Scientist: The target is a GyrI-like domain-containing protein from Methanocrinis: MSQYEIKIKNVPALRVASLWGKGLPFAVTVPEAYEELAAWMAKKSIPLPSGSPMGLALYYDDPASVPPEEVRFKVAMPVAAETPE

The starting nanobody, numbered sequentially, is: EVQLVESGGGLVQAGGSLGLSCSASGLVSRIVASGWYRQAPGKQREFVARILSDGSTKYADTVKGRFTISRDNAKNTVYLQMNSLKPEDTAVYYCSSVNDNLGFYWGQGTLVTVSS

Modelled complex:
Amino acid sequence: MSQYEIKIKNVPALRVASLWGKGLPFAVTVPEAYEELAAWMAKKSIPLPSGSPMGLALYYDDPASVPPEEVRFKVAMPVAAETPE
Amino acid sequence: EVQLVESGGGLVQAGGSLGLSCSASGLVSRIVASGWYRQAPGKQREFVARILSDGSTKYADTVKGRFTISRDNAKNTVYLQMNSLKPEDTAVYYCSSVNDNLGFYWGQGTLVTVSS
């Protein structure tokens, strides 16, 4: 059994480009979503992050409550503060 | 914290071949996807190839049939074999990974120059 430690921290604000994805297994769907996000950023001439690469995944559904193919997540990559919406 | 280091870049004649490798180090518990991107001067970084942990692969249309991605799971190393190289393949090549924390990472890059 694990014990959890929960902390509240201040983190820097990030402007991100993000993309909805869905489905399990995340070992397939998450990499595909990052590829799609990177392709969109390239098409819009938005630089991908460099030097300190961070992609983030955010989870929105309880896998026990939805069909595996419908589990929602986002992938996100940092962009410059001036990047248009 | 993951550190990715590319190697194998260099100067090669058009029509030639070159093999790249990428080693992962640091707190790498499990890699679920490995890939390669490249960035030519004045252009955005673009997808080249990836391999998933189940062994399935994907390639950009511009490299299909010429490039092959492979992975040695025991060594946490991914390879890119590049054949029939063209001057248009000149770029800095970046190794990428998605780990079991589902974050996205890439390395510092290795330069490949293809001369006529």

Colleague: Structures and binding effects here all come from computation, not experiment.

Scientist: The first step is p.Asn101Gly + p.Gly103Pro + p.Phe104Pro, in the binder's CDR3. Asn101 has no stable partner, Gly103 grazes target Tyr34 and Gly55, and Phe104 lies against target Tyr34, Gly55 and Met77, pairing backbones with Gly55. Would this variant beat the starting design, our template?

Colleague: Probably not; it would fall far short, with no reliable placement. Proline lacks an amide hydrogen and restricts the backbone, which may spoil that pairing.

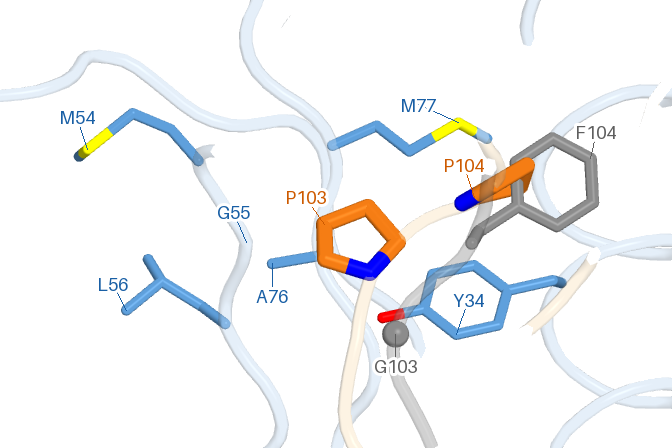
Binder p.Gly103Pro + p.Phe104Pro near target Tyr34, Gly55 and Met77, with old side chains gray, new ones orange and target residues blue. Each close-up shows one of several predicted models, with close polar atoms joined by dashes; the text counts only contacts that most of the models share.

Scientist: In p.Arg50Ser + p.Phe104Tyr, Phe104 changes along with CDR2's Arg50, which forms salt bridges with target Glu32 and Glu35. Is this predicted to bind better?

Colleague: No, predicted worse, and its position is uncertain. Serine cannot form salt bridges, and tyrosine's hydroxyl may suit the greasy site poorly.

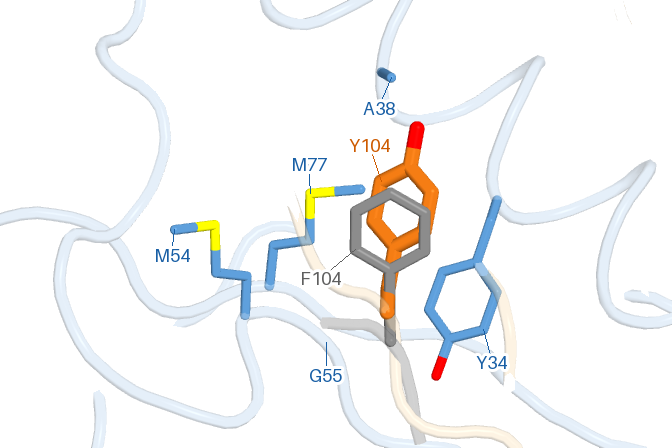
Binder p.Phe104Tyr near target Tyr34, Gly55 and Met77.

Scientist: CDR2's Lys58 also pairs with target Glu35. What happens with p.Lys58Asn + p.Phe104Val?

Colleague: Predicted binding deteriorates sharply, and no dependable complex emerges. The lost charge could be responsible, or valine may be too small beside target Tyr34 and Met77.

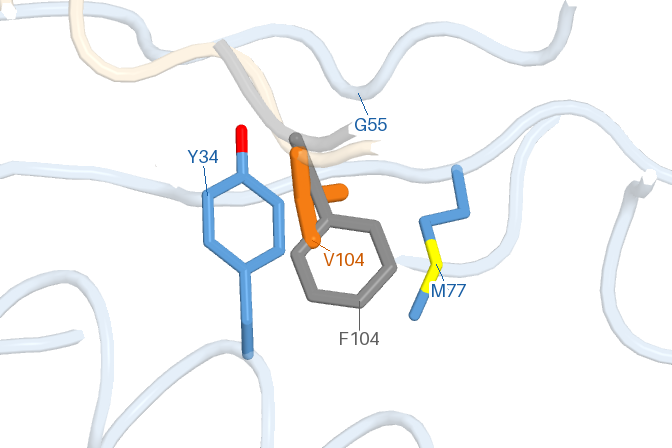
Binder p.Phe104Val near target Tyr34, Gly55 and Met77.

Scientist: Is p.Arg50Thr + p.Leu52Ile + p.Phe104Tyr predicted to bind less well than the template? Leu52, in CDR2, rests on target Val28 and Pro31.

Colleague: Yes, much less well by prediction, without a trustworthy pose. Arginine's charge goes again, and isoleucine's earlier branching may fit less comfortably.

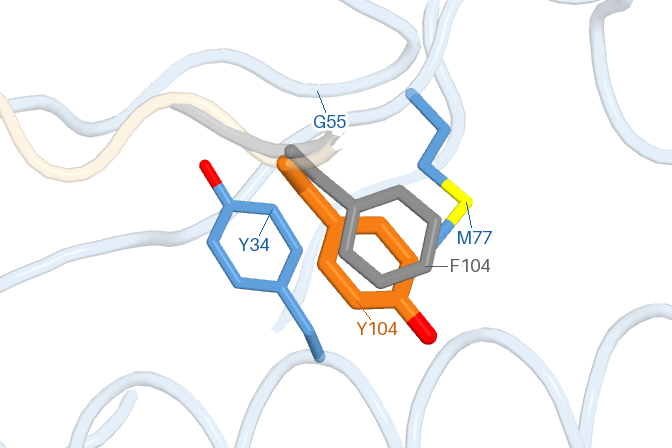
Binder p.Phe104Tyr beside target Tyr34, Gly55 and Met77.

Scientist: Suppose p.Gly103Pro + p.Phe104Pro were built, changing both residues beside target Gly55 while keeping Asn101. Would it beat the template?

Colleague: Probably not; it would fall far short, with no convincing docking. The prolines therefore suffice for the predicted loss, plausibly by distorting the backbone.

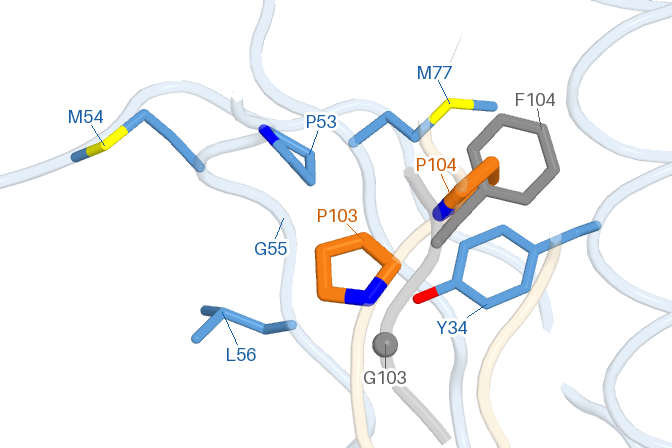
Binder p.Gly103Pro + p.Phe104Pro near target Tyr34, Met54 and Gly55.

Scientist: Is p.Val32Phe + p.Leu52Phe + p.Phe104Val predicted to be the better binder? Val32, in CDR1, contacts target Ala27, near Leu52's partners.

Colleague: No, predicted worse, with its placement unresolved. The new rings might crowd that target helix while valine underfills Phe104's site.

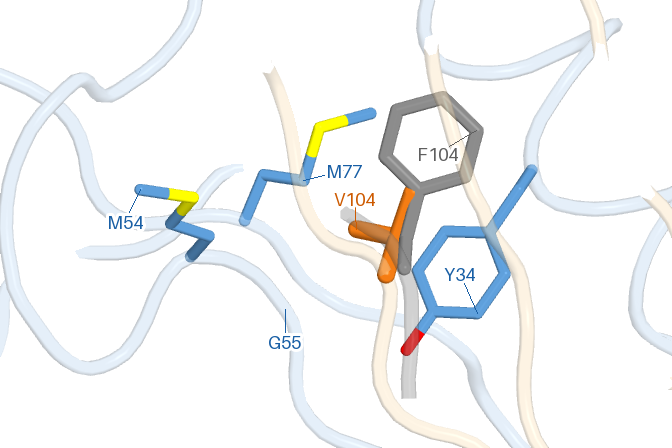
Binder p.Phe104Val beside target Tyr34, Met54 and Met77.

Scientist: What happens with p.Asn101Ile + p.Leu102Tyr? Asn101 is unengaged, while Leu102 nestles against target Phe26, Val30 and Tyr59, its backbone hydrogen-bonding to Tyr34.

Colleague: Predicted binding stays level, so the template stands. Tyr102 keeps those partners except target Tyr59, which Ile101 brushes. The hydrophobic patch apparently accommodates a ring.

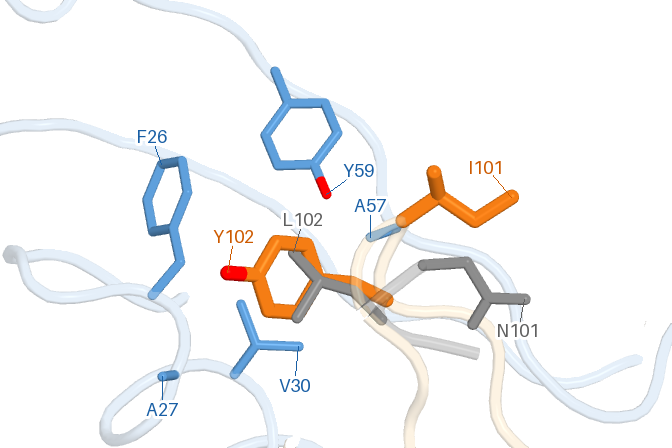
Binder p.Asn101Ile + p.Leu102Tyr near target Phe26, Val30 and Tyr59.

Scientist: Would p.Val32Leu + p.Arg50Asn + p.Leu102Phe be expected to bind less well? These positions meet target Ala27, the glutamates and the Phe26 patch, respectively.

Colleague: Yes, less well in the model. Leu32 and Phe102 preserve their contacts, but Asn50 offers only a hydrogen bond to target Glu35, and binder Leu52 leaves target Val28 and Pro31. A weaker CDR2 grip is the likely cost.

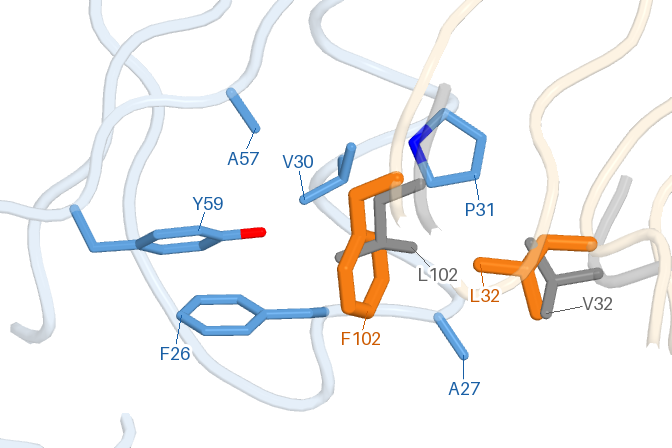
Binder p.Val32Leu + p.Leu102Phe near target Phe26, Ala27 and Val30.

Scientist: If p.Arg50Asn + p.Leu102Ala were made, altering the contacts with the target's glutamates and Phe26 patch, would it beat the template?

Colleague: Probably not; it would fall far short, with no credible pose. Besides the missing charge, alanine probably leaves the patch uncovered.

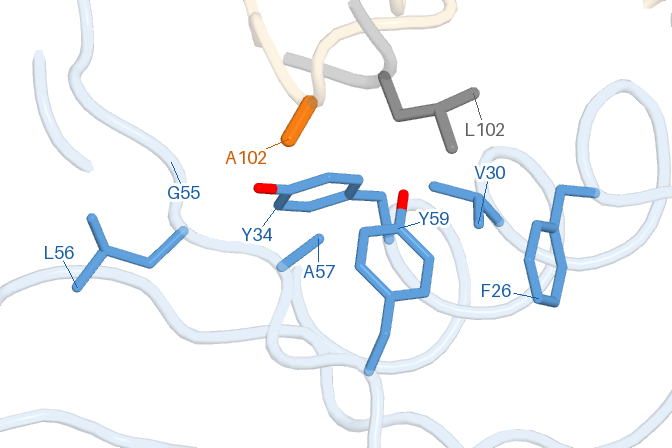
Binder p.Leu102Ala near target Phe26, Val30 and Tyr59.

Scientist: Is p.Leu102Tyr + p.Tyr105Leu predicted to bind better? Leu102 occupies that patch, and CDR3's Tyr105 only skims target Met54.

Colleague: Yes, predicted better, and it becomes the template. Tyr102 covers target Phe26 and Val30, and Leu105 settles against Met54, though binder Trp106 loses its hydrogen bond to target Pro49. The added nonpolar contact may help, but neither mutation is isolated.

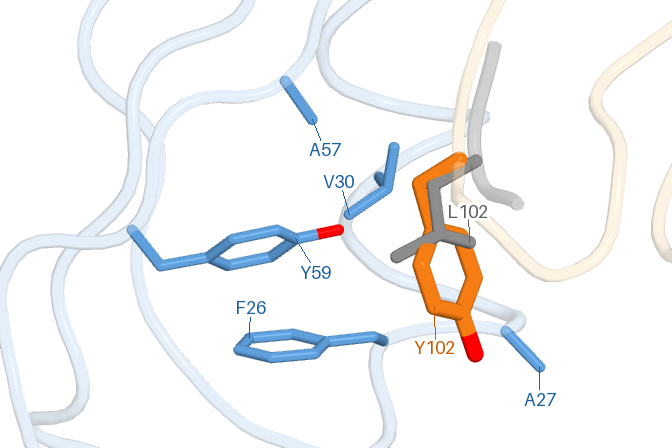
Binder p.Leu102Tyr near target Phe26, Ala27 and Val30.

Scientist: What happens with p.Ala33Lys + p.Leu52Ile + p.Asn101Ala? CDR1's Ala33 shares target Pro31 with Leu52, and Asn101 now grazes target Tyr59.

Colleague: Modelled binding deteriorates. Lys33 gains a salt bridge to target Glu35, but the pose shifts, and Ile52 and Ala101 have no steady partners. The extra charge seemingly cannot repay the disturbed fit.

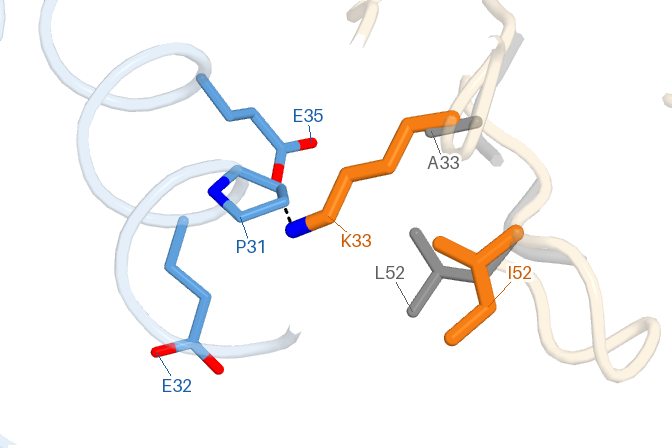
Binder p.Ala33Lys + p.Leu52Ile near target Pro31, Glu32 and Glu35, with the old binder overlaid on the new pose.

Scientist: Is p.Gly103Ala + p.Phe104Ile + p.Leu105Tyr predicted to bind less well? The old residues line target Tyr34, Gly55 and Met77, with Leu105 on Met54.

Colleague: No, it is predicted to bind far better and becomes the template. Ile104 keeps phenylalanine's partners and backbone pairing, while Ala103 and the restored Tyr105 touch only lightly. In the framework, binder Glu1 gains a hydrogen bond to target Ser52, and Arg45 one to target Ile46's backbone. Alanine may steady the loop and isoleucine fit more snugly, but the local contacts don't explain so large a gain.

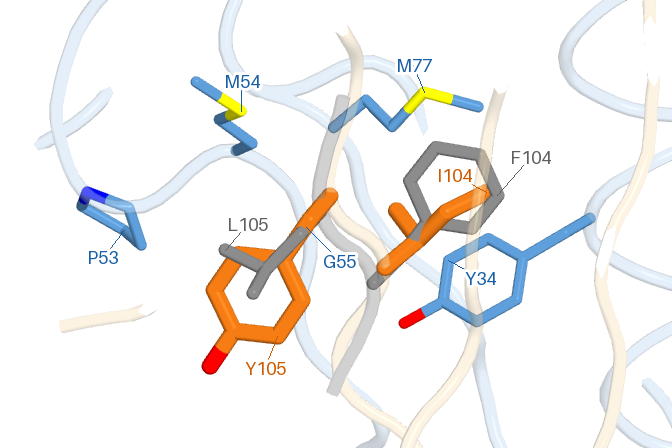
Binder p.Phe104Ile + p.Leu105Tyr near target Tyr34, Met54 and Met77.

Scientist: Assuming p.Arg50Lys + p.Leu52Val + p.Ala103Asn were built, would it beat the template? Arg50 bridges the target's glutamates, Leu52 covers target Val28 and Pro31, and Ala103 skirts target Tyr34 and Gly55.

Colleague: Probably not; it would fall short. Lys50 holds target Glu35 but not Glu32, Val52 merely brushes target Ala27, and Asn103 adds only glancing contacts. Arginine's broad charged group and leucine's reach both seem useful.

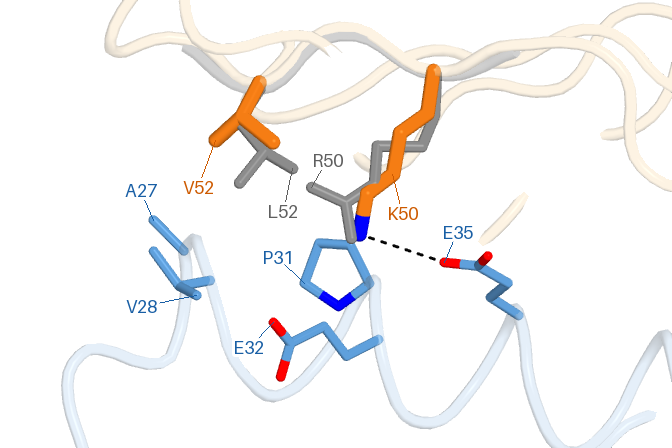
Binder p.Arg50Lys + p.Leu52Val near target Val28, Pro31, Glu32 and Glu35.

Scientist: Is p.Ser53Arg + p.Tyr102Arg + p.Ala103Gly predicted to bind better? CDR2's Ser53 grazes target Ala27, Tyr102 covers target Phe26, Ala27 and Val30, and Ala103 touches lightly.

Colleague: No, predicted far worse. Arg53 finds no stable partner, Gly103 still only grazes, and Arg102 abandons the patch and the hydrogen bond to target Tyr34. A charge probably suits that nonpolar surface badly.

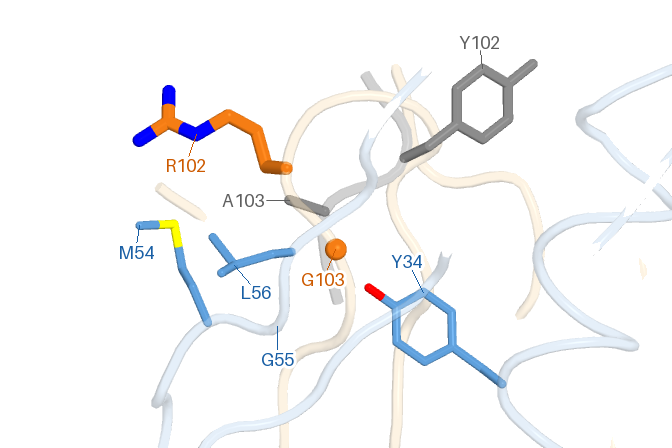
Binder p.Tyr102Arg + p.Ala103Gly near target Tyr34, Met54 and Gly55, with the old binder overlaid on the new pose.

Scientist: What happens with p.Leu52Tyr + p.Ala103Pro + p.Ile104Phe? Leu52 sits on target Val28 and Pro31, and the others flank target Gly55.

Colleague: Predicted binding deteriorates greatly, and the pose cannot be trusted. Phenylalanine was accommodated at 104 originally, so suspicion falls more on proline's rigidity or tyrosine's bulk.

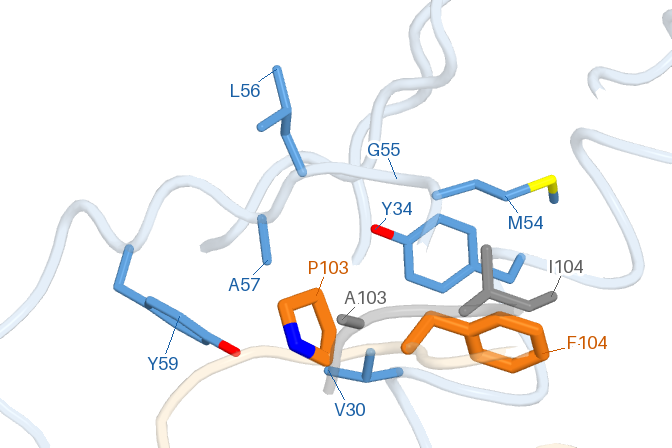
Binder p.Ala103Pro + p.Ile104Phe near target Tyr34, Met54 and Gly55.

Scientist: Would p.Asn101Asp + p.Ile104Asn + p.Tyr105Leu be expected to bind less well? Asn101's backbone now hydrogen-bonds to target Tyr59, Ile104 lies against target Tyr34 and Met77, and Tyr105 skims target Met54.

Colleague: Yes, it is predicted to bind less well. Asp101 loses that bond, although Asn104 keeps isoleucine's contacts and Leu105 regains target Met54. Burying a polar amide may be costly, and the hydrogen bonds that binder Glu1 and Arg45 had gained disappear.

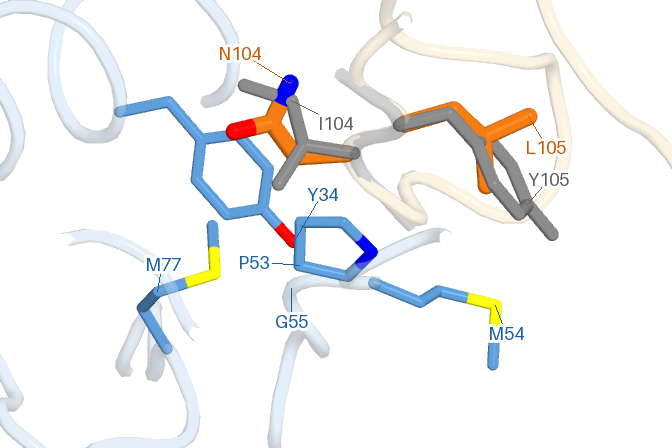
Binder p.Ile104Asn + p.Tyr105Leu near target Tyr34, Met54 and Met77.

Scientist: Which design is best overall?

Colleague: The start plus p.Leu102Tyr + p.Gly103Ala + p.Phe104Ile, predicted to bind far better than the original, with a confidently modelled interface: EVQLVESGGGLVQAGGSLGLSCSASGLVSRIVASGWYRQAPGKQREFVARILSDGSTKYADTVKGRFTISRDNAKNTVYLQMNSLKPEDTAVYYCSSVNDNYAIYWGQGTLVTVSS

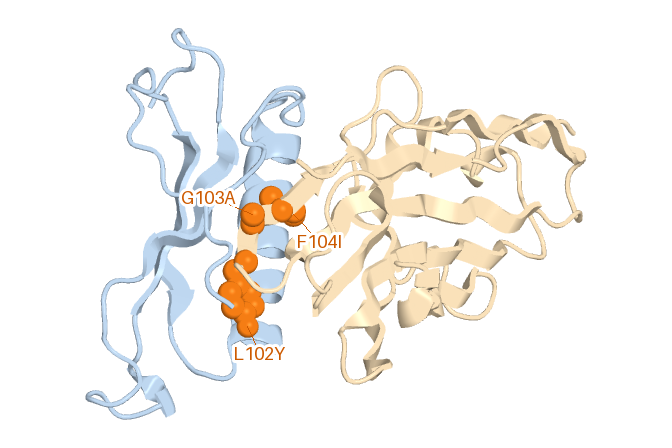
The final complex, target pale blue and binder pale orange, with side chains differing from the start as orange spheres.

Scientist: What does this target want from a binder?

Colleague: The predictions favor a hydrophobic CDR3: a large uncharged residue such as Tyr102 over target Phe26 and Val30, a small Ala103, and Ile104 against target Tyr34 and Met77, pairing backbones with Gly55. In CDR2, they favor Arg50 and Lys58 facing the target's acidic helix, and Leu52 on target Val28 and Pro31. The binder's framework contributes too, with Arg45 and Trp106 around target Leu48.

They disfavor proline at binder 103 and 104, alanine or arginine at 102, valine or polar groups at 104, and replacing Arg50 or Leu52. Since the mutations always come in groups, these individual preferences remain inferences.